User: The target is a Rieske domain-containing protein from a Bacteroidales bacterium.

Target sequence: MKTKTTFLLILFVMLSACGNYRSSIPDVPVYVQRHLASINCLFPGNVWSITSPRLASDACGYAGILLVCAFDGQYYAFDMACPHEAQPSKRIDLPDESLNATCPHCGEVYNLSFGLGTPSLGICDEPLRRYRCTLSPDGNITVHR

Starting binder: DDEFVEEFKKAKTPEEMREVAERLLKELEKEYEKGGFPIPPLARLRSMFDALPDKEAKEAFVEQVAKEIRKMRKKYAAAKRRKKKAS

A model of the two together, with the target as the first chain:
């Protein structure tokens, strides 16, 4: 029966196409390293952001980096550029207590609750650009491409 | 919570620091359970504390955990007041 196999292939392609590697946000240098306790980002709902370098090694992406400890207790990082606006000066606001981040320019609301960064209103058709997080046993987190 | 931070500042040995941190993490677990929130990853938190390089860094960690305990207590108290008002 080829129908179920075809459906699985279409679903896989759709999920891959919705991945972050085909972003409206340019691929630019990303590197920040911080200790989670130093940036108040130990617990679910905590967020931290940086929009300009503070250390010599900092590379803050296109519009800045937003780090989130999501409600699953995992760490996710996003470029702060609204993908609908796609300009380095057009940042999402910091998320609220429910981890919803609003773009004040187009009005889109991005859901960060479980690290997906998906638009919820249909104004934008793509999620926030995600970056990788590497957490060391000593509590240092590195945000990188 | 503030008491844990002050007790931690007075700790003079690694064993004393770890003992205070462990009691604090147990209190955190209790507050999460009381409020019905997902239990925090205590093993990860212990590993982070143990791996921190000095007392100053460990103290910053302790302060963050104490702050979280206060936050959880406030959430529980607020939820209890809303339930009482609604009844």
């Amino acid at each position: 029966m080829k129908t179920k196999t075809t459906f699985l292939l279409i679903l896989f392609v759709m999920l891959s196409a919705c991945g972050n590697y085909r972003s409206s946000i340019p691929d630019v240098p990303v590197y920040v390293q911080r200790h989670l306790a130093s940036i108040n980002c130990l617990f679910p709902g905590n967020v931290w952001s940086i929009t300009s370098p503070r250390l010599a090694s900092d590379a803050c992406g296109y519009a800045g980096i937003l780090l989130v400890c999501a409600f699953d207790g995992q760490y996710y990082a996003f470029d702060m550029a609204c993908p609908h606006e796609a300009q380095p000066s057009k940042r999402i606001d910091l998320p609220d207590e429910s981890l919803n981040a609003t773009c004040p320019h187009c009005g889109e609301v991005y859901n960060l609750s479980f690290g997906l960064g998906t638009p919820s209103l249909g104004i934008c058709d793509e999620p926030l650009r995600r970056y990788r997080c590497t957490l060391s046993p000593d509590g240092n987190i590195t945000v990188h491409r | 919570d503030d008491e844990f931070v002050e007790e931690f500042k007075k700790a003079k040995t690694p064993e004393e620091m770890r003992e205070v941190a462990e009691r604090l993490l147990k209190e955190l677990e209790k507050e999460y359970e009381k409020g019905g929130f997902p239990i925090p990853p205590l093993a990860r938190l212990r590993s982070m504390f143990d791996a921190l390089p000095d007392k100053e860094a460990k103290e910053a960690f302790v302060e963050q955990v104490a702050k979280e305990i206060r936050k959880m207590r406030k959430k529980y108290a607020a939820a209890k007041r809303r339930k009482k008002k609604a009844s």

Expert: All structures and effects on binding discussed here are computed estimates, with no experiment behind them.

User: The first candidate puts proline in place of both Tyr32 and Glu68 of the binder. Tyr32, in helix 2, grazes the target's Phe43 and Pro44, and Glu68, in helix 4, rests against Phe43. What happens?

Expert: It ranks far lower than the starting design, which remains the incumbent. No reliable bound arrangement emerges. Proline lacks the backbone NH that helical hydrogen bonding needs, so either change could disrupt its helix.

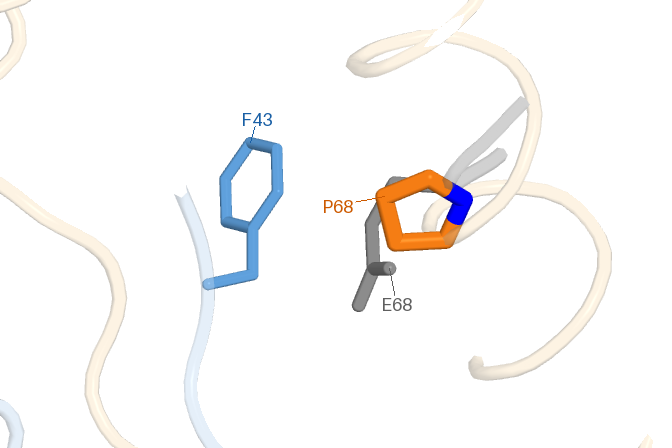
Proline in place of Glu68 beside the target's Phe43, with the old side chain gray, the new one orange and target residues blue. Throughout, dashed lines are the polar contacts of just the one model drawn; the discussion ignores those that don't recur across predictions.

User: What about leucine in place of Tyr32, with phenylalanine in place of Leu52, a loop residue touching the target's His35?

Expert: The pair underperforms badly in silico and is dropped. The placement of the binder is again uncertain, leaving no contacts to explain the result or single out either change.

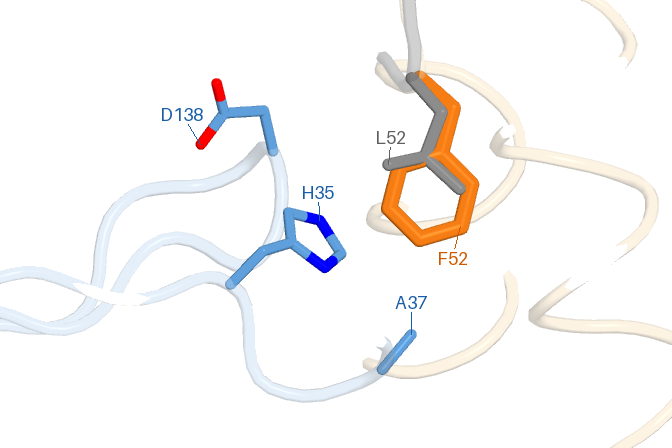
Phenylalanine in place of Leu52, with the target's His35, Ala37 and Asp138.

User: Suppose the only change is tyrosine in place of Glu68, next to the target's Phe43.

Expert: The predicted effect is positive, and this becomes the incumbent. Tyr68 keeps the Phe43 contact and also reaches the target's Pro44. An aromatic ring probably covers these nonpolar side chains better than a charged glutamate can.

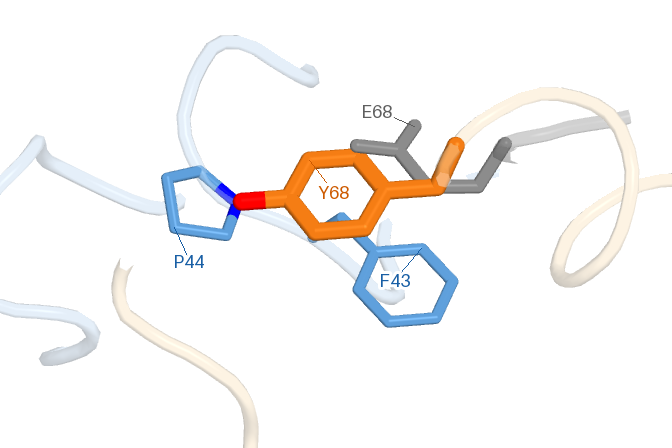
Tyrosine in place of Glu68, with the target's Phe43 and Pro44.

User: Next come isoleucine in place of Leu28 and asparagine in place of Met48. Leu28, in helix 2, meets the target's Phe43, while Met48, in helix 3, lies against its His35, Leu42, Asp138 and Gly139.

Expert: This candidate ranks far below the incumbent, so neither change is kept. Ile28 still touches Phe43, as binder Leu45 now does, but Asn48 trades methionine's packing for a hydrogen bond to the Gly139 backbone. A short polar side chain may fill this site poorly, though the isoleucine could contribute too.

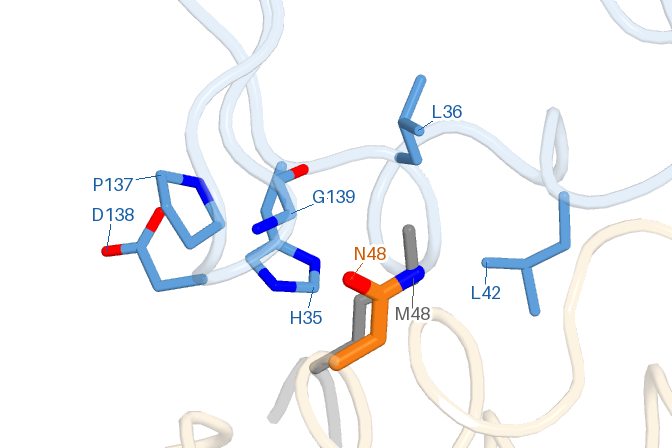
Asparagine in place of Met48, with the target's His35, Leu36, Leu42 and Pro137 to Gly139.

User: How about lysine in place of Ser47 and arginine in place of Gln64? Ser47, in helix 3, skims the target's Pro137 and Asp138. Gln64, in helix 4, hydrogen-bonds to the target's Ala37 backbone and leans on Asn40 and Leu42.

Expert: The predicted effect is strongly negative, and the incumbent stands. Lys47 remains peripheral despite the acidic Asp138 nearby. Arg64 keeps the packing but loses the hydrogen bond, and binder Tyr68 loses the target's Pro44. Glutamine's shorter amide may fit better here, but neither change is isolated.

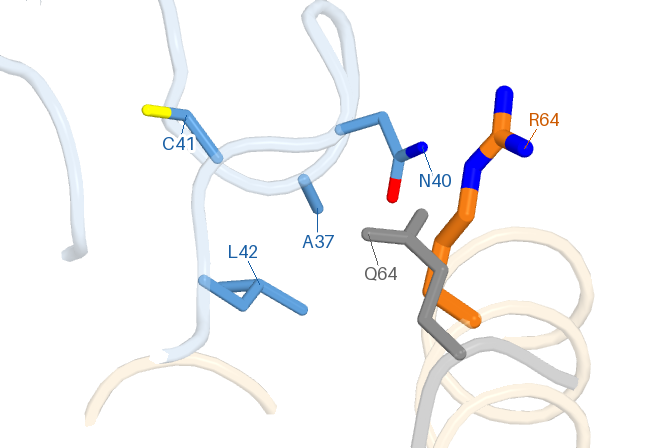
Arginine in place of Gln64, with the target's Ala37, Asn40, Cys41 and Leu42.

User: Tyr32 has no persistent target contact in the incumbent. What does histidine in place of Tyr32 do?

Expert: The ranking is essentially unchanged, and tyrosine stays. His32 also makes no lasting contact. Elsewhere, binder Ser47 gains a hydrogen bond to the target's Pro137 backbone, while Met48 loses the target's His35 and Leu42, and Tyr68 loses Pro44. These shifts may offset one another or matter little.

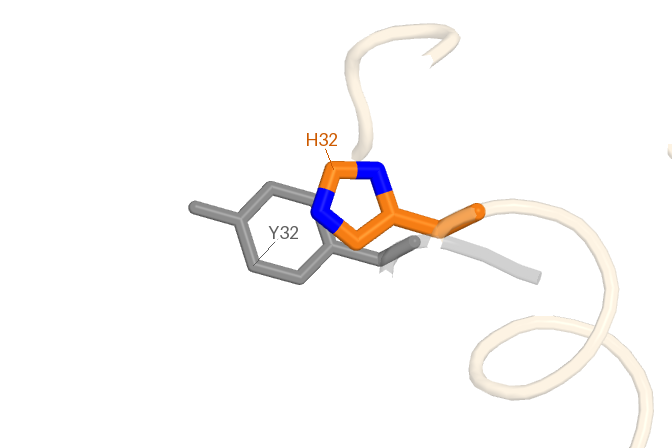
Histidine in place of Tyr32, with no target residue near enough to draw.

User: And phenylalanine in place of Leu28, which touches the target's Phe43?

Expert: That ranks much lower, so leucine is retained. Phe28 still touches Phe43, and the contacts alone do not explain the drop. One possibility is that the larger, rigid ring fits awkwardly among the binder's other side chains around Phe43.

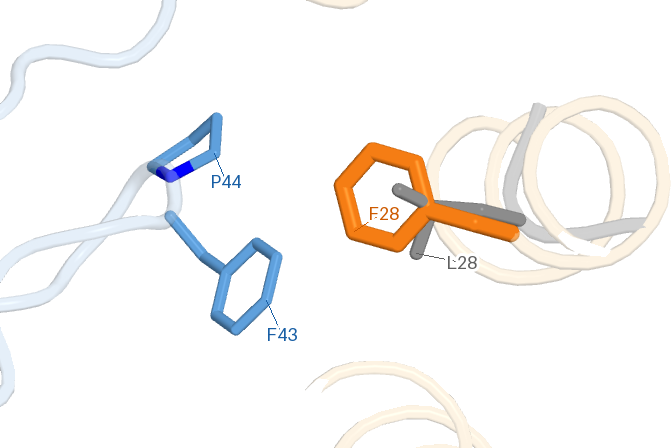
Phenylalanine in place of Leu28 near the target's Phe43 and Pro44, with the old binder superimposed on the new pose.

User: Binder Pro38 sits in a loop, against the target's Pro44. How does valine in place of Pro38 fare?

Expert: It outperforms the incumbent in silico and takes over, with Tyr68 carried along. Val38 touches the same Pro44, and binder Arg44 loses the target's Leu135, so no added contact accounts for the gain. Valine may let the loop settle more comfortably by removing proline's backbone constraint while staying nonpolar.

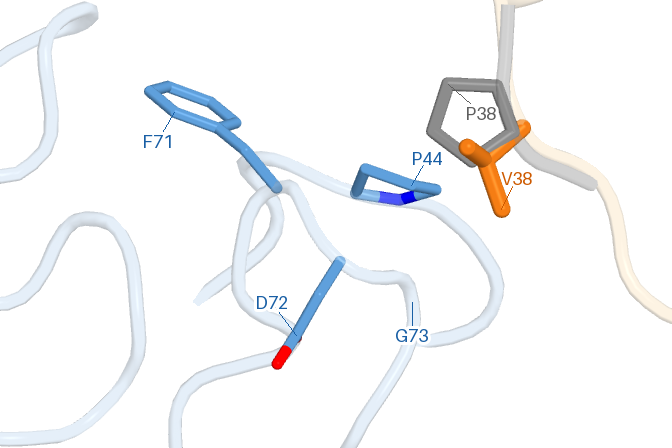
Valine in place of Pro38, with the target's Pro44, Phe71, Asp72 and Gly73.

User: On this background, what about histidine in place of Tyr32, which still has no stable contact with the target?

Expert: The predicted effect is neutral again, and the change is not adopted. His32 stays clear of the interface, while binder Arg44 regains the target's Leu135. Position 32 appears to accept either ring.

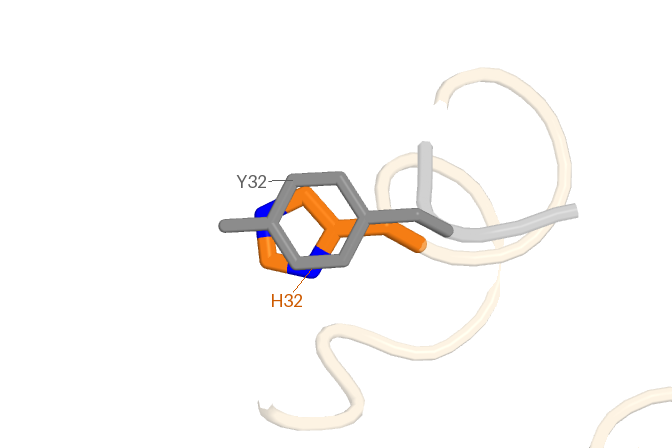
Histidine in place of Tyr32, with no target residue within drawing range.

User: Tyr68 covers the target's Phe43 and Pro44. What if there is glutamine in place of Tyr68?

Expert: The candidate underperforms by a wide margin, and tyrosine remains. Gln68 touches Phe43 but not Pro44, and binder Pro40 loses Phe43 as well. Glutamine is uncharged, so tyrosine's earlier advantage over glutamate probably owes more to its broad ring than to removing a charge.

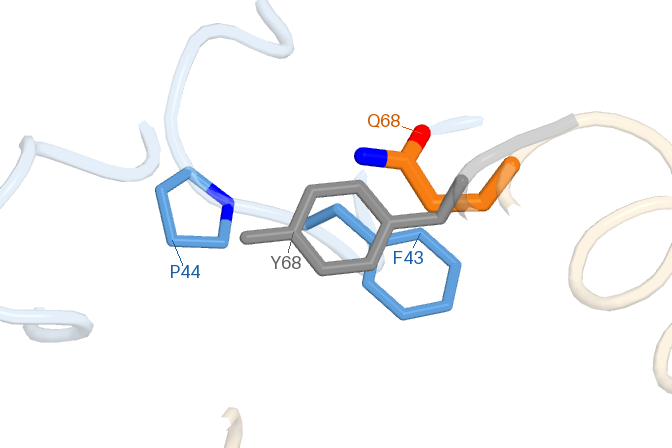
Glutamine in place of Tyr68, with the target's Phe43 and Pro44.

User: And arginine in place of Tyr68, over those same target residues?

Expert: It ranks far lower and is set aside. Arg68 touches Phe43 and hydrogen-bonds to the Pro44 backbone, but the packing against Pro44 goes, as does binder Pro40's contact with Phe43. Binder Arg44 regains the target's Leu135. Reach and a polar bond seem a poor substitute for an aromatic face.

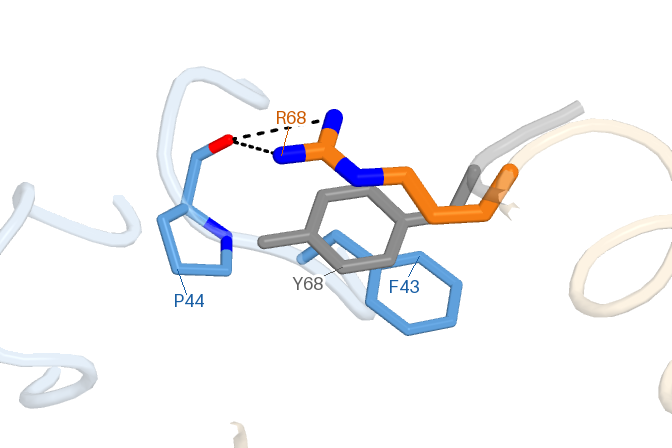
Arginine in place of Tyr68, with the target's Phe43 and Pro44.

User: Now take methionine in place of Ile39 and isoleucine in place of Met48. Ile39, in a loop, brushes the target's Phe43, and Met48 currently touches its His35 and Gly139.

Expert: The predicted effect is large and negative, so both are discarded. Met39 makes no sustained contact, and Ile48 keeps Gly139 but loses His35. Binder Leu52 loses the target's Ala37, though Arg44 picks up Leu135. Isoleucine branches close to the backbone and may lack the reach needed here, but the loop change could share the blame.

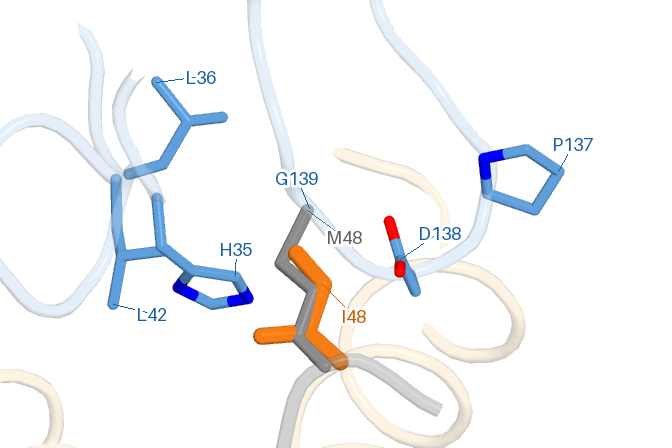
Isoleucine in place of Met48, with the target's His35, Leu36, Leu42 and Pro137 to Gly139.

User: What if isoleucine in place of Met48 comes with leucine in place of Gln64? Met48 has those same partners, and Gln64 touches the target's Ala37, Asn40 and Leu42, with a hydrogen bond to the Ala37 backbone.

Expert: This ranks lower, and the incumbent holds. Ile48 again misses His35. Leu64 touches Ala37 and Leu42 but loses Asn40, and its side chain cannot make the hydrogen bond. Binder Leu52 loses the target's His35 and Ala37, while Arg44 regains Leu135. The pair seems to loosen this part of the interface, though their shares cannot be separated.

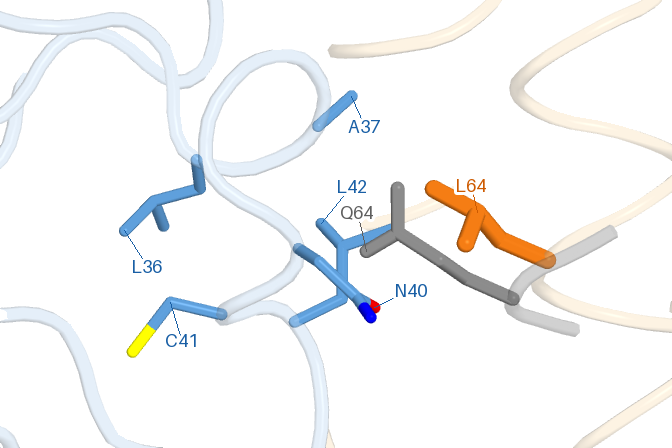
Leucine in place of Gln64, with the target's Leu36, Ala37, Asn40, Cys41 and Leu42.

User: Val65, in helix 4, also meets the target's Phe43. How does alanine in place of Val65 do?

Expert: It underperforms in silico, so valine stays. Ala65 still touches Phe43, and binder Arg44 again reaches the target's Leu135. A lone methyl group probably buries less of the Phe43 ring than valine does.

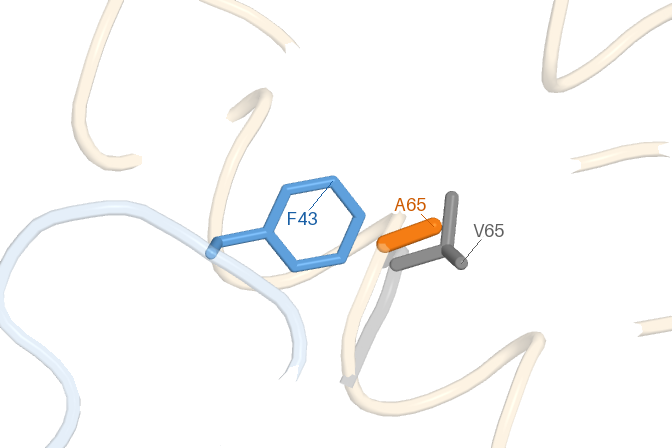
Alanine in place of Val65, with the target's Phe43.

User: Consider lysine in place of Ala51 with tyrosine in place of Leu52. Ala51, in helix 3, just reaches the target's Asp138, and Leu52 lies against its His35 and Ala37.

Expert: Together they rank far lower, and neither is carried forward. Lys51 presses against Asp138, Tyr52 keeps leucine's partners and adds a hydrogen bond to the Ala37 backbone, and binder Arg44 regains the target's Leu135. These richer contacts do not explain the loss. Crowding is possible, since the other candidate with an aromatic residue at 52 also fares badly, but both carry a second change.

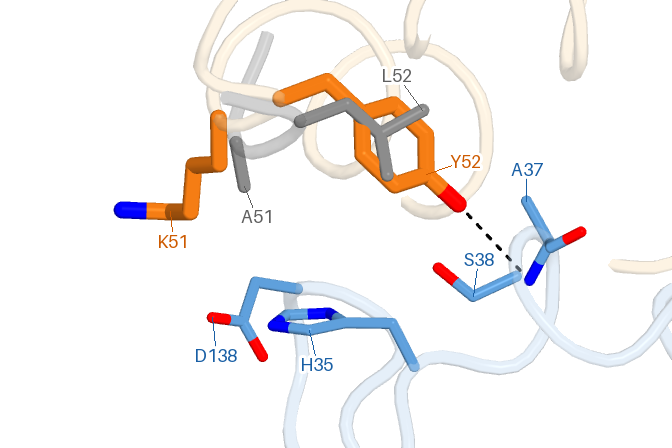
Tyrosine in place of Leu52 and lysine in place of Ala51, with the target's His35, Ala37, Ser38 and Asp138.

User: What about alanine in place of Leu24 and phenylalanine in place of Met48? Leu24, in helix 2, has no regular target contact, while Met48 touches the target's His35 and Gly139.

Expert: The predicted effect is positive, and both changes join Val38 and Tyr68 in the new incumbent. Ala24 stays off the interface. Phe48 spreads across the target's Leu36, Leu42, Leu135, Pro137, Asp138 and Gly139, and its backbone hydrogen-bonds to His35. The ring plausibly fills this largely nonpolar site better, although an indirect contribution from Ala24 cannot be excluded.

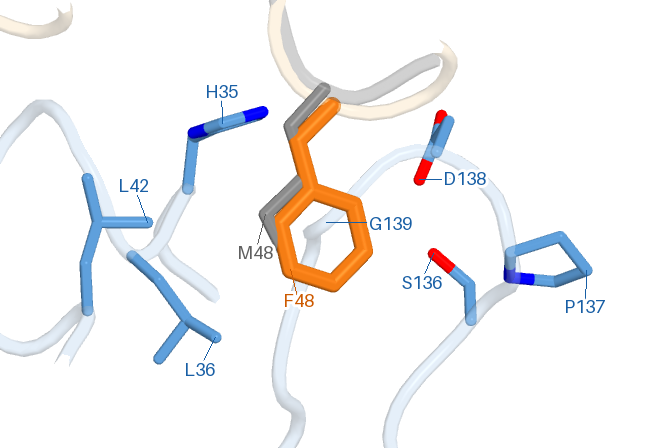
Phenylalanine in place of Met48, with the target's His35, Leu36, Leu42 and Ser136 to Gly139.

User: How does leucine in place of Gln64 do with glutamine in place of Tyr68? Gln64 still bonds to the target's Ala37 backbone and touches Ala37, Asn40 and Leu42, and Tyr68 covers its Phe43 and Pro44.

Expert: The candidate ranks lower, leaving the incumbent in place. The binder shifts on the target. Leu64 keeps the packing without the hydrogen bond, and Gln68 holds Phe43 but exchanges Pro44 for a hydrogen bond to the target's Asn46. Binder Tyr32 now touches the target's Pro44 and bonds to its backbone, and Val38 reaches Phe71. However, binder Pro40 loses Phe43, and Phe48 and Leu52 both lose His35. The new contacts apparently do not make up for the old ones.

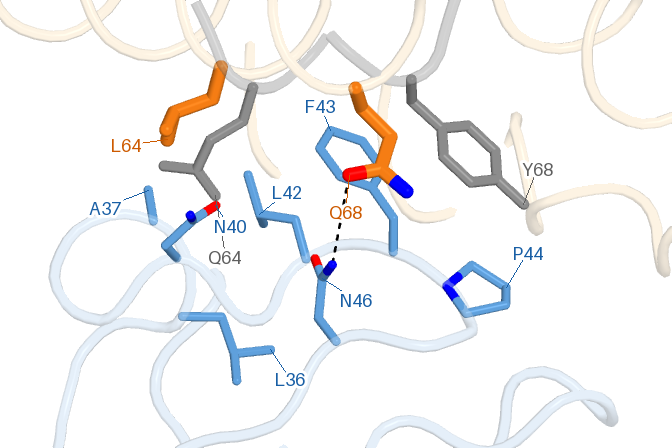
Leucine in place of Gln64 and glutamine in place of Tyr68, with the target's Leu36, Ala37, Asn40, Leu42, Phe43, Pro44 and Asn46.

User: Which design comes out best overall?

Expert: The one carrying Ala24, Val38, Phe48 and Tyr68. It ranks far higher than the starting design, and its interface is predicted with confidence.

Final binder: DDEFVEEFKKAKTPEEMREVAERALKELEKEYEKGGFVIPPLARLRSFFDALPDKEAKEAFVEQVAKYIRKMRKKYAAAKRRKKKAS

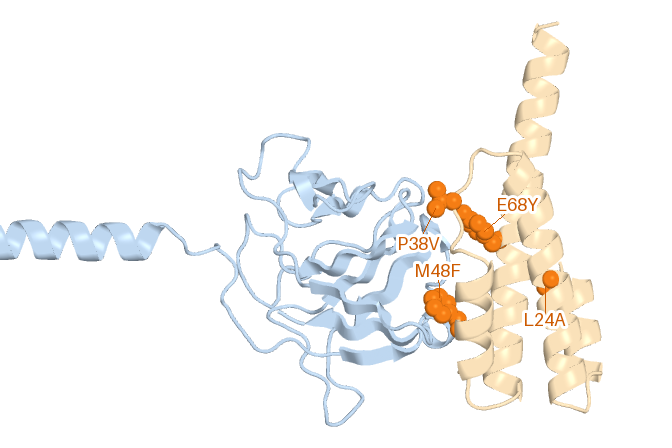
The whole final complex, with the target pale blue, the binder pale orange and side chains that differ from the start as orange spheres.

User: What does this target want from a binder?

Expert: The predictions favor close nonpolar cover of two neighboring sites. The target's Phe43 is surrounded by binder Leu28, Pro40, Val65 and Tyr68, with the tyrosine extending to Pro44. Position 68 does best with that aromatic ring, 65 with valine over alanine, and 28 with leucine over phenylalanine. Valine is preferred to proline at loop position 38.

The site around the target's Leu36, Leu42 and Leu135 to Gly139 appears to suit phenylalanine at binder position 48, flanked by Ala51 and Leu52. Nearby, binder Phe61 and Gln64 cover the target's Ala37 and Leu42, with the glutamine supplying a hydrogen bond to the Ala37 backbone.

The predictions argue against glutamate, glutamine or arginine at 68. On the weaker evidence of paired changes, they also disfavor prolines within helices, asparagine or isoleucine at 48, larger residues at 51 and 52, and arginine or leucine at 64. An added hydrogen bond is no guarantee of better predicted binding, especially when it costs nonpolar packing.